# Nanobody mutations at the interface with an archaeal rubrerythrin

The target was an archaeal rubrerythrin diiron-binding domain-containing protein.

Target sequence: MGYTVKDILQIAITSEAEAQTFYLHLKNKTDQYFLKEQIAGLAEEEGRHKNAIAALMKRKGVSATVSSERMESLELPSLAFDPEKSLSELFELAKGGEDAARRFYASLAEVVEGAEESALLRYLSEMEASHFHLLDAELTAIKHFERFDDFNEMMHAGP

Starting nanobody, numbered sequentially along the chain: QVQLQESGGGLVAAGGSLRLSCAASGNLSTLPVVGWYRQAPGKERELVASILGDGLSAYADSVKGRFTISRDNAKNTVYLAMASLKPEDTAVYYCAANRGSFRIFALRREENVDYWGQGTQVTVSS

Here is the predicted structure of the unmutated complex.
């Protein structure tokens, strides 16, 4: 697979922007102060990665705007958001998305020819792994809280 | 529920500029992806531009470099600034949004559009 520098950078910045947008939306699904701040931190980190990629794109003379023709031919990590999903379900989606992005970046790092590009992709893969572990830890707490709420409310219609 | 209302269409000479506005009745920040479609006479609708909540934008190749999409969540408005207009840009322009996907190209398939505006006519004279 012959990925150009432009392709790699456009895939990366798109993935980070989509993740940032997801976390900004996810932040608004909870009123719990500590959890909201954790999610805001993830969104800010994605923004910093996006800005780092944009700076590299500028140094390489690559446009940050995305062309629909090129991006359709490339596999990208994706997140789907259903506003009716519970917070724990959304965290499961986020975890899945981070793991998919991790695998995608690691796989791409193995086939690109540029050392700078390969190093960037490995760094991004490690960051997505870090995000996965953070989400996993928070998800355990969220599921605990949801089970406790279901038991105490006596309003839950299902099991 | 969000309602979308376009404005700013009209007649403009080739080489001219025009800015379309799309006002959202709800909170625009709840829409991860918003975009503009157009439909020329006798043609299928096509996605012209889309924008994520963070501001990343994507364009059809036919308008790249000439059109700029932007969003102002505080004003609940999405804009399409069109420059260097050509007669082939003549079309009805529709604001479109998806409520559930965070992919920049979610709107590319019409079945993924959850909210449509009514459309505004842009006519570019030669």
């Amino acid at each position: 697979m012959g990925y150009t520098v432009k392709d790699i950078l456009q895939i990366a910045i798109t993935s980070e922007a989509e993740a940032q947008t997801f976390y900004l939306h996810l932040k608004n699904k909870t009123d719990q102060y500590f959890l909201k701040e954790q999610i805001a931190g993830l969104a800010e980190e994605e923004g910093r990665h996006k800005n780092a990629i944009a700076a590299l794109m500028k140094r390489k003379g690559v446009s940050a705007t995305v062309s629909s023709e090129r991006m359709e031919s490339l596999e990208l990590p994706s997140l789907a958001f259903d506003p009716e999903k519970s917070l724990s379900e959304l965290f499961e989606l986020a975890k899945g998305g981070e793991d998919a992005a991790r695998r995608f970046y690691a796989s791409l790092a193995e086939v690109v020819e540029g050392a700078e590009e390969s190093a960037l992709l490995r760094y991004l893969s490690e960051m997505e792994a870090s995000h996965f572990h953070l989400l996993d830890a928070e998800l355990t707490a969220i599921k605990h809280f949801e089970r406790f709420d279901d038991f105490n409310e006596m309003m839950h219609a299902g099991p | 529920q969000v309602q979308l209302q376009e404005s700013g269409g009209g007649l403009v000479a080739a080489g001219g500029s025009l800015r379309l506005s799309c006002a959202a009745s709800g909170n625009l920040s709840t829409l991860p992806v918003v975009g503009w479609y157009r439909q020329a006479p006798g043609k299928e609708r096509e996605l012209v531009a889309s924008i994520l909540g963070d501001g990343l934008s994507a364009y059809a190749d036919s308008v790249k470099g000439r059109f700029t999409i932007s969003r102002d969540n505080a004003k609940n408005t999405v804009y399409l600034a069109m420059a260097s207009l050509k007669p082939e840009d003549t079309a009805v322009y529709y604001c479109a949004a998806n409520r559930g996907s965070f992919r920049i190209f979610a709107l590319r398939r019409e079945e993924n559009v959850d909210y449509w505006g009514q459309g505004t006519q842009v006519t570019v004279s030669s």

All structures and binding changes described here were computed, not measured.

## 1. L52→Q + G100→Q

Modelling L52→Q + G100→Q suggested far poorer binding. In the starting nanobody, L52 of CDR2 packed against target A17 and E18, and G100 of CDR3 formed a backbone hydrogen bond with target F81. The variant could not be placed reliably, leaving the responsible mutation unidentified.

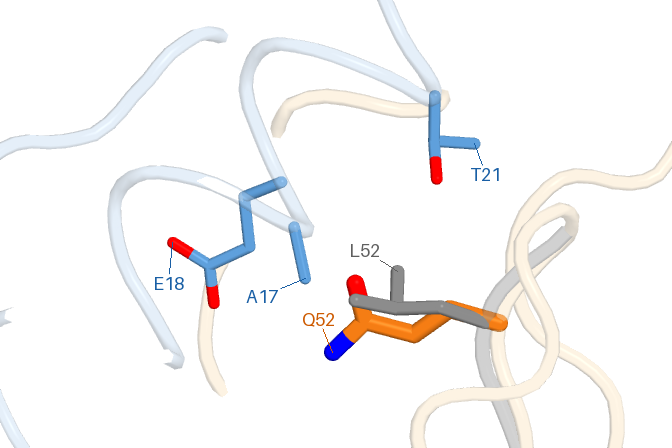
L52→Q overlaid on the parent pose near target A17, E18 and T21, with the old side chain gray, the new one orange and target residues blue. Each close-up shows one of several predicted models, with close polar atoms joined by dashes; the text counts only contacts that most of the models share.

## 2. L52→R + D54→T

The predicted effect of L52→R + D54→T was strongly unfavorable. The pair put a charge at the leucine's packing site and removed the salt bridge from binder D54 to target K50. No dependable complex emerged. Both polar replacements of L52 had now accompanied large setbacks, though neither was tested alone.

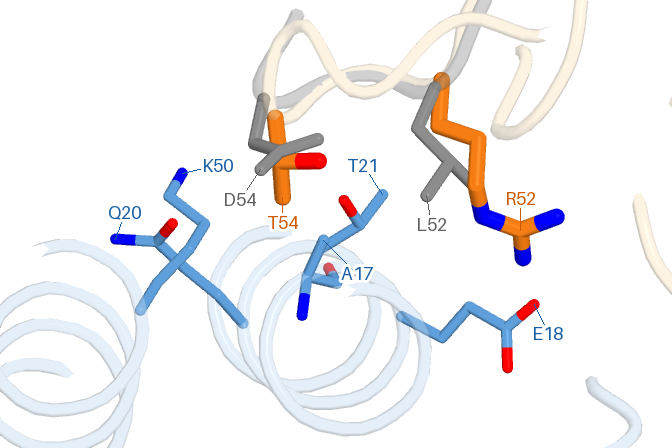
L52→R + D54→T overlaid on the parent pose near target A17, E18, Q20, T21 and K50.

## 3. G53→S + A58→N

When G53→S + A58→N was introduced, the modelled complex was much weaker. In CDR2, G53 had grazed target T21 and A58 had rested against target V66. Larger side chains may have crowded these sites, but the variant's placement was too uncertain to tell.

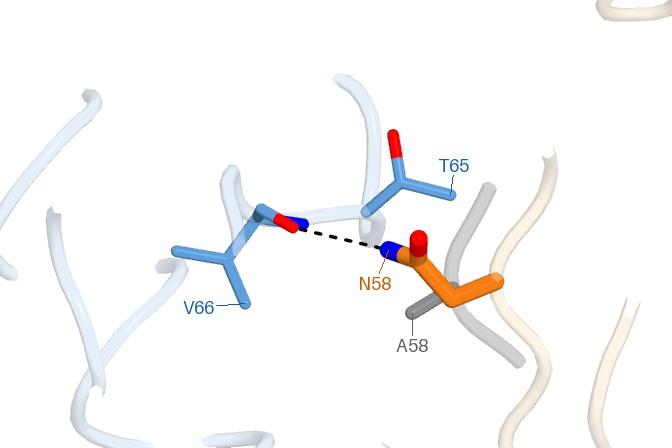
A58→N with target T65 and V66.

## 4. L56→F

L56→F shifted predicted binding upward. The CDR2 leucine had contacted target T14 and A17, and phenylalanine reached I13 and V66 as well, plausibly covering more nonpolar surface. Binder R108 also gained packing against target S68 and E69. This variant became the parent sequence.

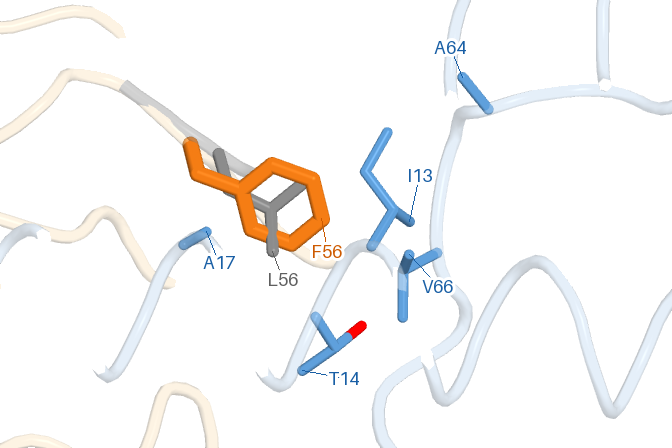
L56→F with target I13, T14, A17, A64 and V66.

## 5. L31→I + D54→G + F105→Y

With L31→I + D54→G + F105→Y, the binder was predicted to hold the target more firmly. In CDR1, I31 newly brushed target H25. G54 gave up the salt bridge to target K50, while CDR3 position 105 exchanged target M71 and E72 for S68. Binder L52 and A58 gained contacts with target T21 and S68, respectively. The salt bridge thus appeared dispensable, although no single mutation could be credited. All three were retained.

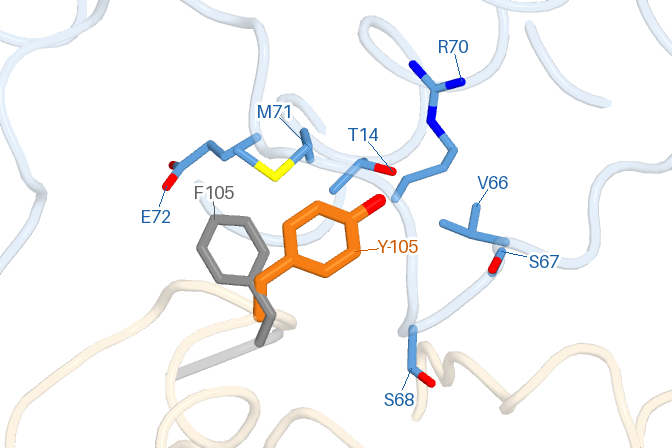
F105→Y with target T14, V66, S67, S68, R70, M71 and E72.

## 6. T30→F + R108→W

Carrying T30→F + R108→W, the binder formed a weaker computed interaction than the parent sequence. F30 in CDR1 packed against target N28, where threonine had only skimmed H25. W108 in CDR3 lay against target E72 but lost arginine's hydrogen bond to the target R70 backbone. Removing a positive charge beside acidic residues may have contributed, and the pair was discarded.

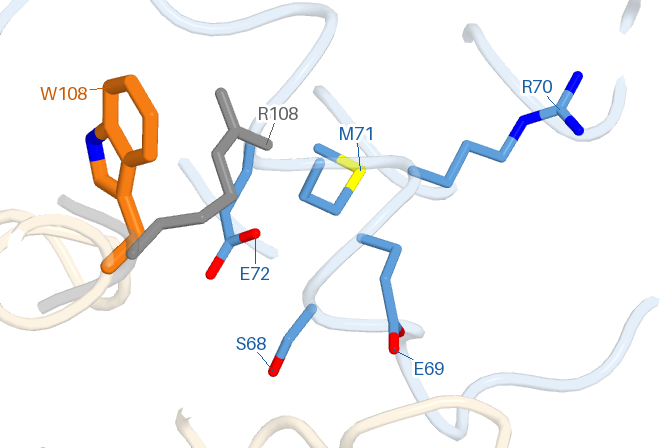
R108→W with target S68, E69, R70, M71 and E72.

## 7. T30→S + Y105→T

Modelling T30→S + Y105→T suggested better binding. S30 kept a marginal contact with target H25, while T105 left target S68 for M71 and E72. Binder K64, I104 and R108 gained packing on target S67, T14 and S68, respectively. A smaller residue at 105 may have let its neighbors settle closer, though its effect was not isolated. Both mutations were carried forward.

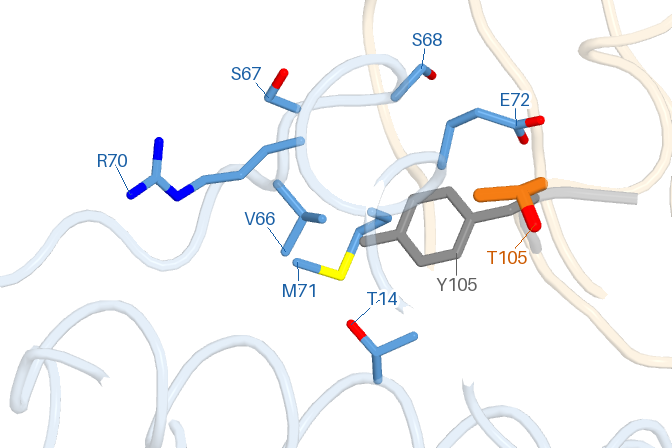
Y105→T with target T14, V66, S67, S68, R70, M71 and E72.

## 8. S29→T + F102→V

The predicted effect of S29→T + F102→V was favorable. CDR1 position 29, previously without a lasting contact, formed a backbone hydrogen bond to target H25. In CDR3, V102 kept target T21, F22 and L79, released H25 and F81, and added E18. A compact nonpolar residue seemed sufficient here, but either mutation could have supplied the gain. Both entered the parent sequence.

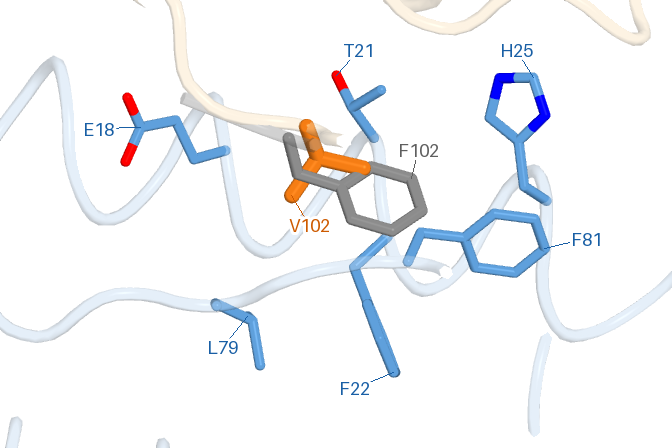
F102→V with target E18, T21, F22, H25, L79 and F81.

## 9. F56→V

When F56→V was introduced, the modelled complex was weaker. Valine kept target I13 and A17 and met K50, but lost T14 and V66. Binder L52 and K64 also lost their packing on target T21 and S67. A new backbone hydrogen bond from binder G54 to target K50 apparently did not compensate, and F56 stayed.

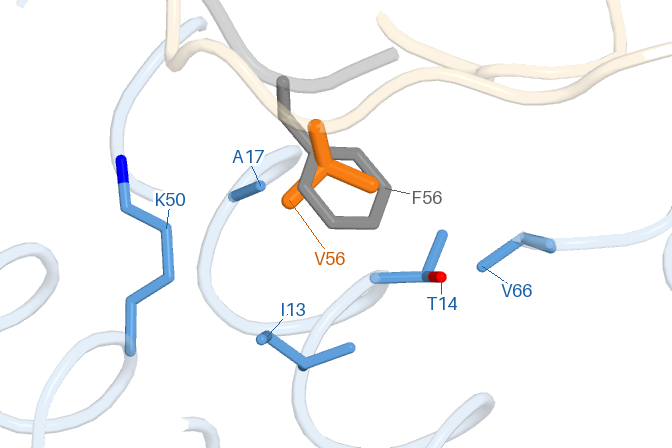
F56→V with target I13, T14, A17, K50 and V66.

## 10. R99→N + R103→K + R108→F

R99→N + R103→K + R108→F shifted predicted binding sharply downward. Among these CDR3 arginines, R99 had lightly touched target F81, P83 and E84, while R103 and R108 had formed salt bridges with target E18 and E72. Losing two positive charges beside an acidic surface was a plausible cause, but the variant gave no trustworthy structure.

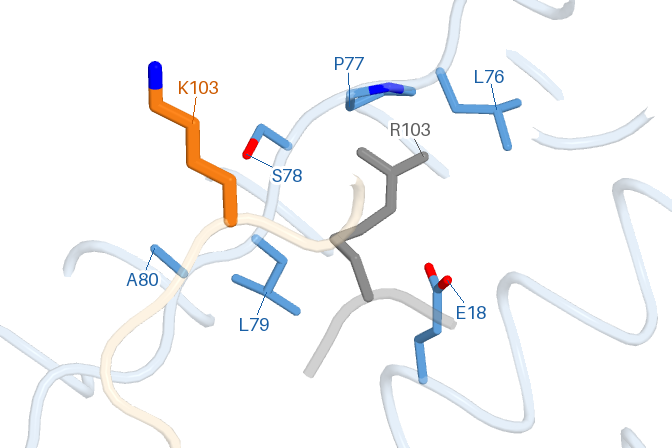
R103→K overlaid on the parent pose near target E18 and L76 through A80.

## 11. G54→S + I104→G

With G54→S + I104→G, the binder was predicted to hold the target far less firmly. S54 added hydrogen bonds to target A17 and T21, where glycine had made only glancing contacts. G104 kept its backbone bond to target E18 but lost isoleucine's packing on T14, and framework contacts with target S67 and E69 loosened. The lost packing and a more flexible CDR3 may have outweighed the new bonds.

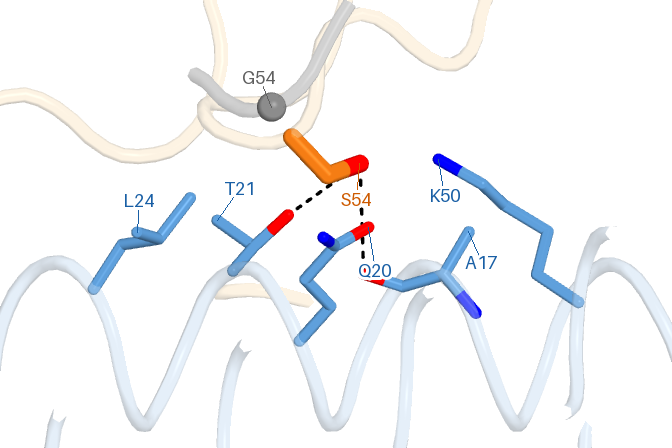
G54→S with target A17, Q20, T21, L24 and K50.

## 12. G100→Y + I104→Q + R108→D

Carrying G100→Y + I104→Q + R108→D, the binder formed a much weaker computed interaction than the parent sequence. Y100 packed on target F81 and P83 in place of glycine's backbone bond to F81. Q104 and D108 made no persistent contacts, the aspartate perhaps being repelled by target E69 and E72. Binder A58 also lost target V66 and S68, and Y59 its backbone bond to S68.

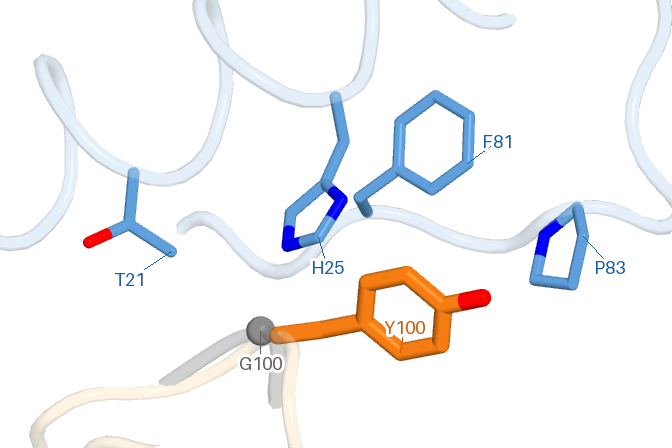
G100→Y with target T21, H25, F81 and P83, the old binder overlaid on the new pose.

## 13. F56→S

Modelling F56→S suggested essentially unchanged binding. Serine gave up the ring's packing on target I13, T14, A17 and V66 but hydrogen-bonded to K50. That bond, unavailable to a valine side chain, may have offset the loss, so size alone did not explain this position. The parent sequence kept F56.

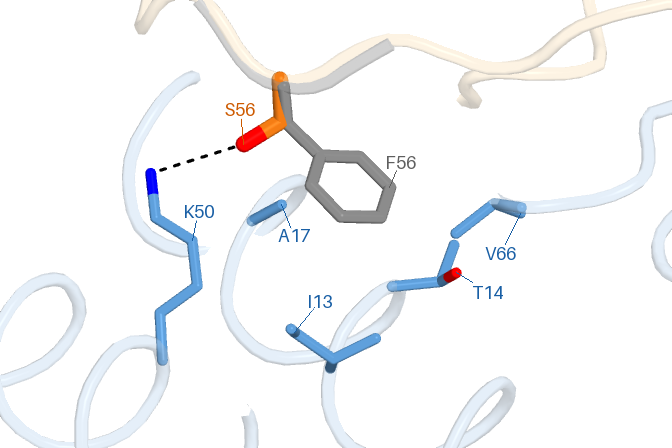
F56→S with target I13, T14, A17, K50 and V66.

## 14. P32→V + F56→L + S57→V

The predicted effect of P32→V + F56→L + S57→V was strongly unfavorable. V32 in CDR1 still packed on target H25, and V57 gained packing on target T65 and a backbone bond with V66. However, L56 lost target I13 and V66, and binder L52 and K64 also lost packing. Reversing the earlier gain at 56 probably contributed, but the contacts did not clearly explain so large a decline.

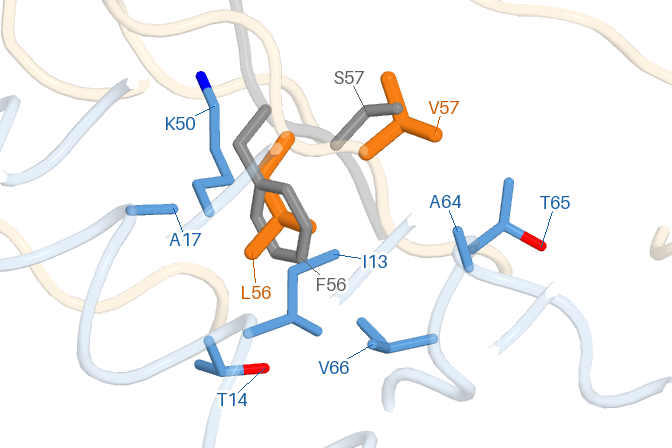
F56→L + S57→V with target I13, T14, A17, K50, A64, T65 and V66.

## 15. P32→K

When P32→K was introduced, the modelled complex was far weaker. Proline had packed against target H25, and the lysine variant had no well-defined binding mode. A long, charged side chain may have fitted poorly, or CDR1 may have needed proline's rigidity.

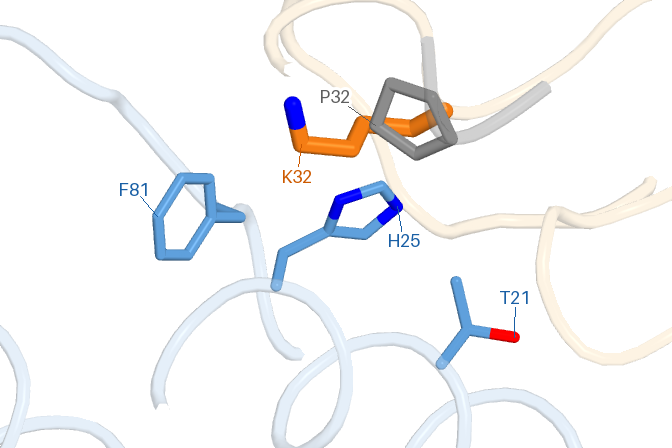
P32→K with target T21, H25 and F81.

## 16. I31→L + S101→P

I31→L + S101→P left predicted binding about level. Before and after, binder positions 31 and 101 only brushed target H25 and F81, respectively, which may explain their tolerance. Binder T105 gained a hydrogen bond to target E72 without evident benefit, and the pair was not adopted.

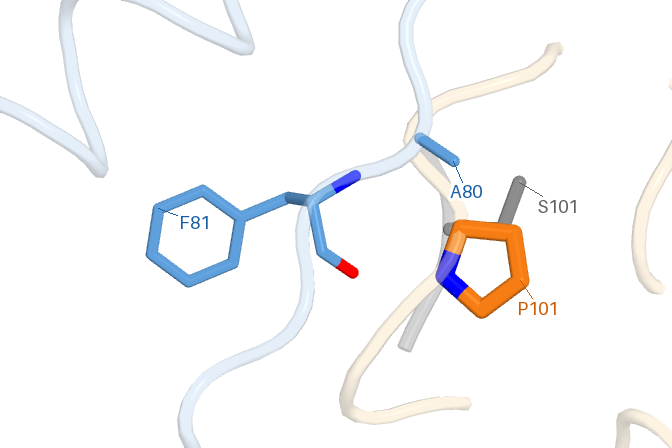
S101→P with target A80 and F81.

## The best design and the target's preferences

The best design arose in trial 8 and carried S29→T + T30→S + L31→I + D54→G + L56→F + F102→V + F105→T. It had a confidently modelled interface and far better predicted binding than the starting nanobody.

Final sequence: QVQLQESGGGLVAAGGSLRLSCAASGNLTSIPVVGWYRQAPGKERELVASILGGGFSAYADSVKGRFTISRDNAKNTVYLAMASLKPEDTAVYYCAANRGSVRITALRREENVDYWGQGTQVTVSS

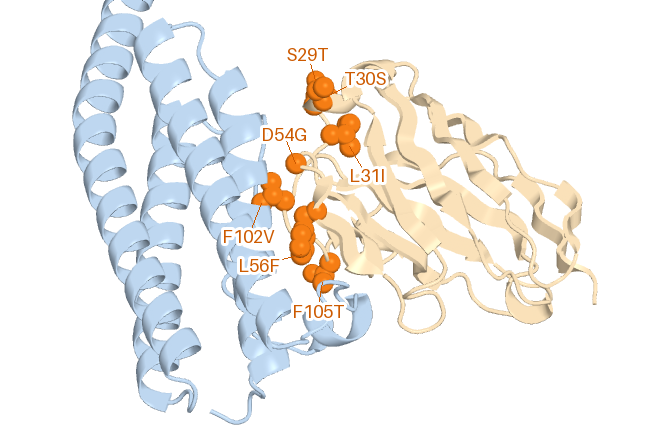
The final complex, with the target pale blue, the binder pale orange and side chains differing from the start as orange spheres.

The predictions favored nonpolar binder residues along the target helix spanning I13 to H25: L52, V102, I104, P32 and F56, although a hydrogen-bonding serine served about as well at 56. They favored keeping binder R103 and R108 opposite target E18 and E72, together with backbone hydrogen bonds from binder T29, Y59 and G100 to target H25, V66/S68 and F81, respectively. Small residues appeared to suit binder positions 54 and 105.

Lysine at binder position 32 and valine at 56 were each disfavored alone. Evidence from combined mutations, and therefore less certain, argued against polar residues at 52, enlarging 53, 58 or 100, replacing I104 with glycine or glutamine, and removing the positive charge at 108. Added hydrogen bonds did not reliably improve predicted binding when packing was lost elsewhere.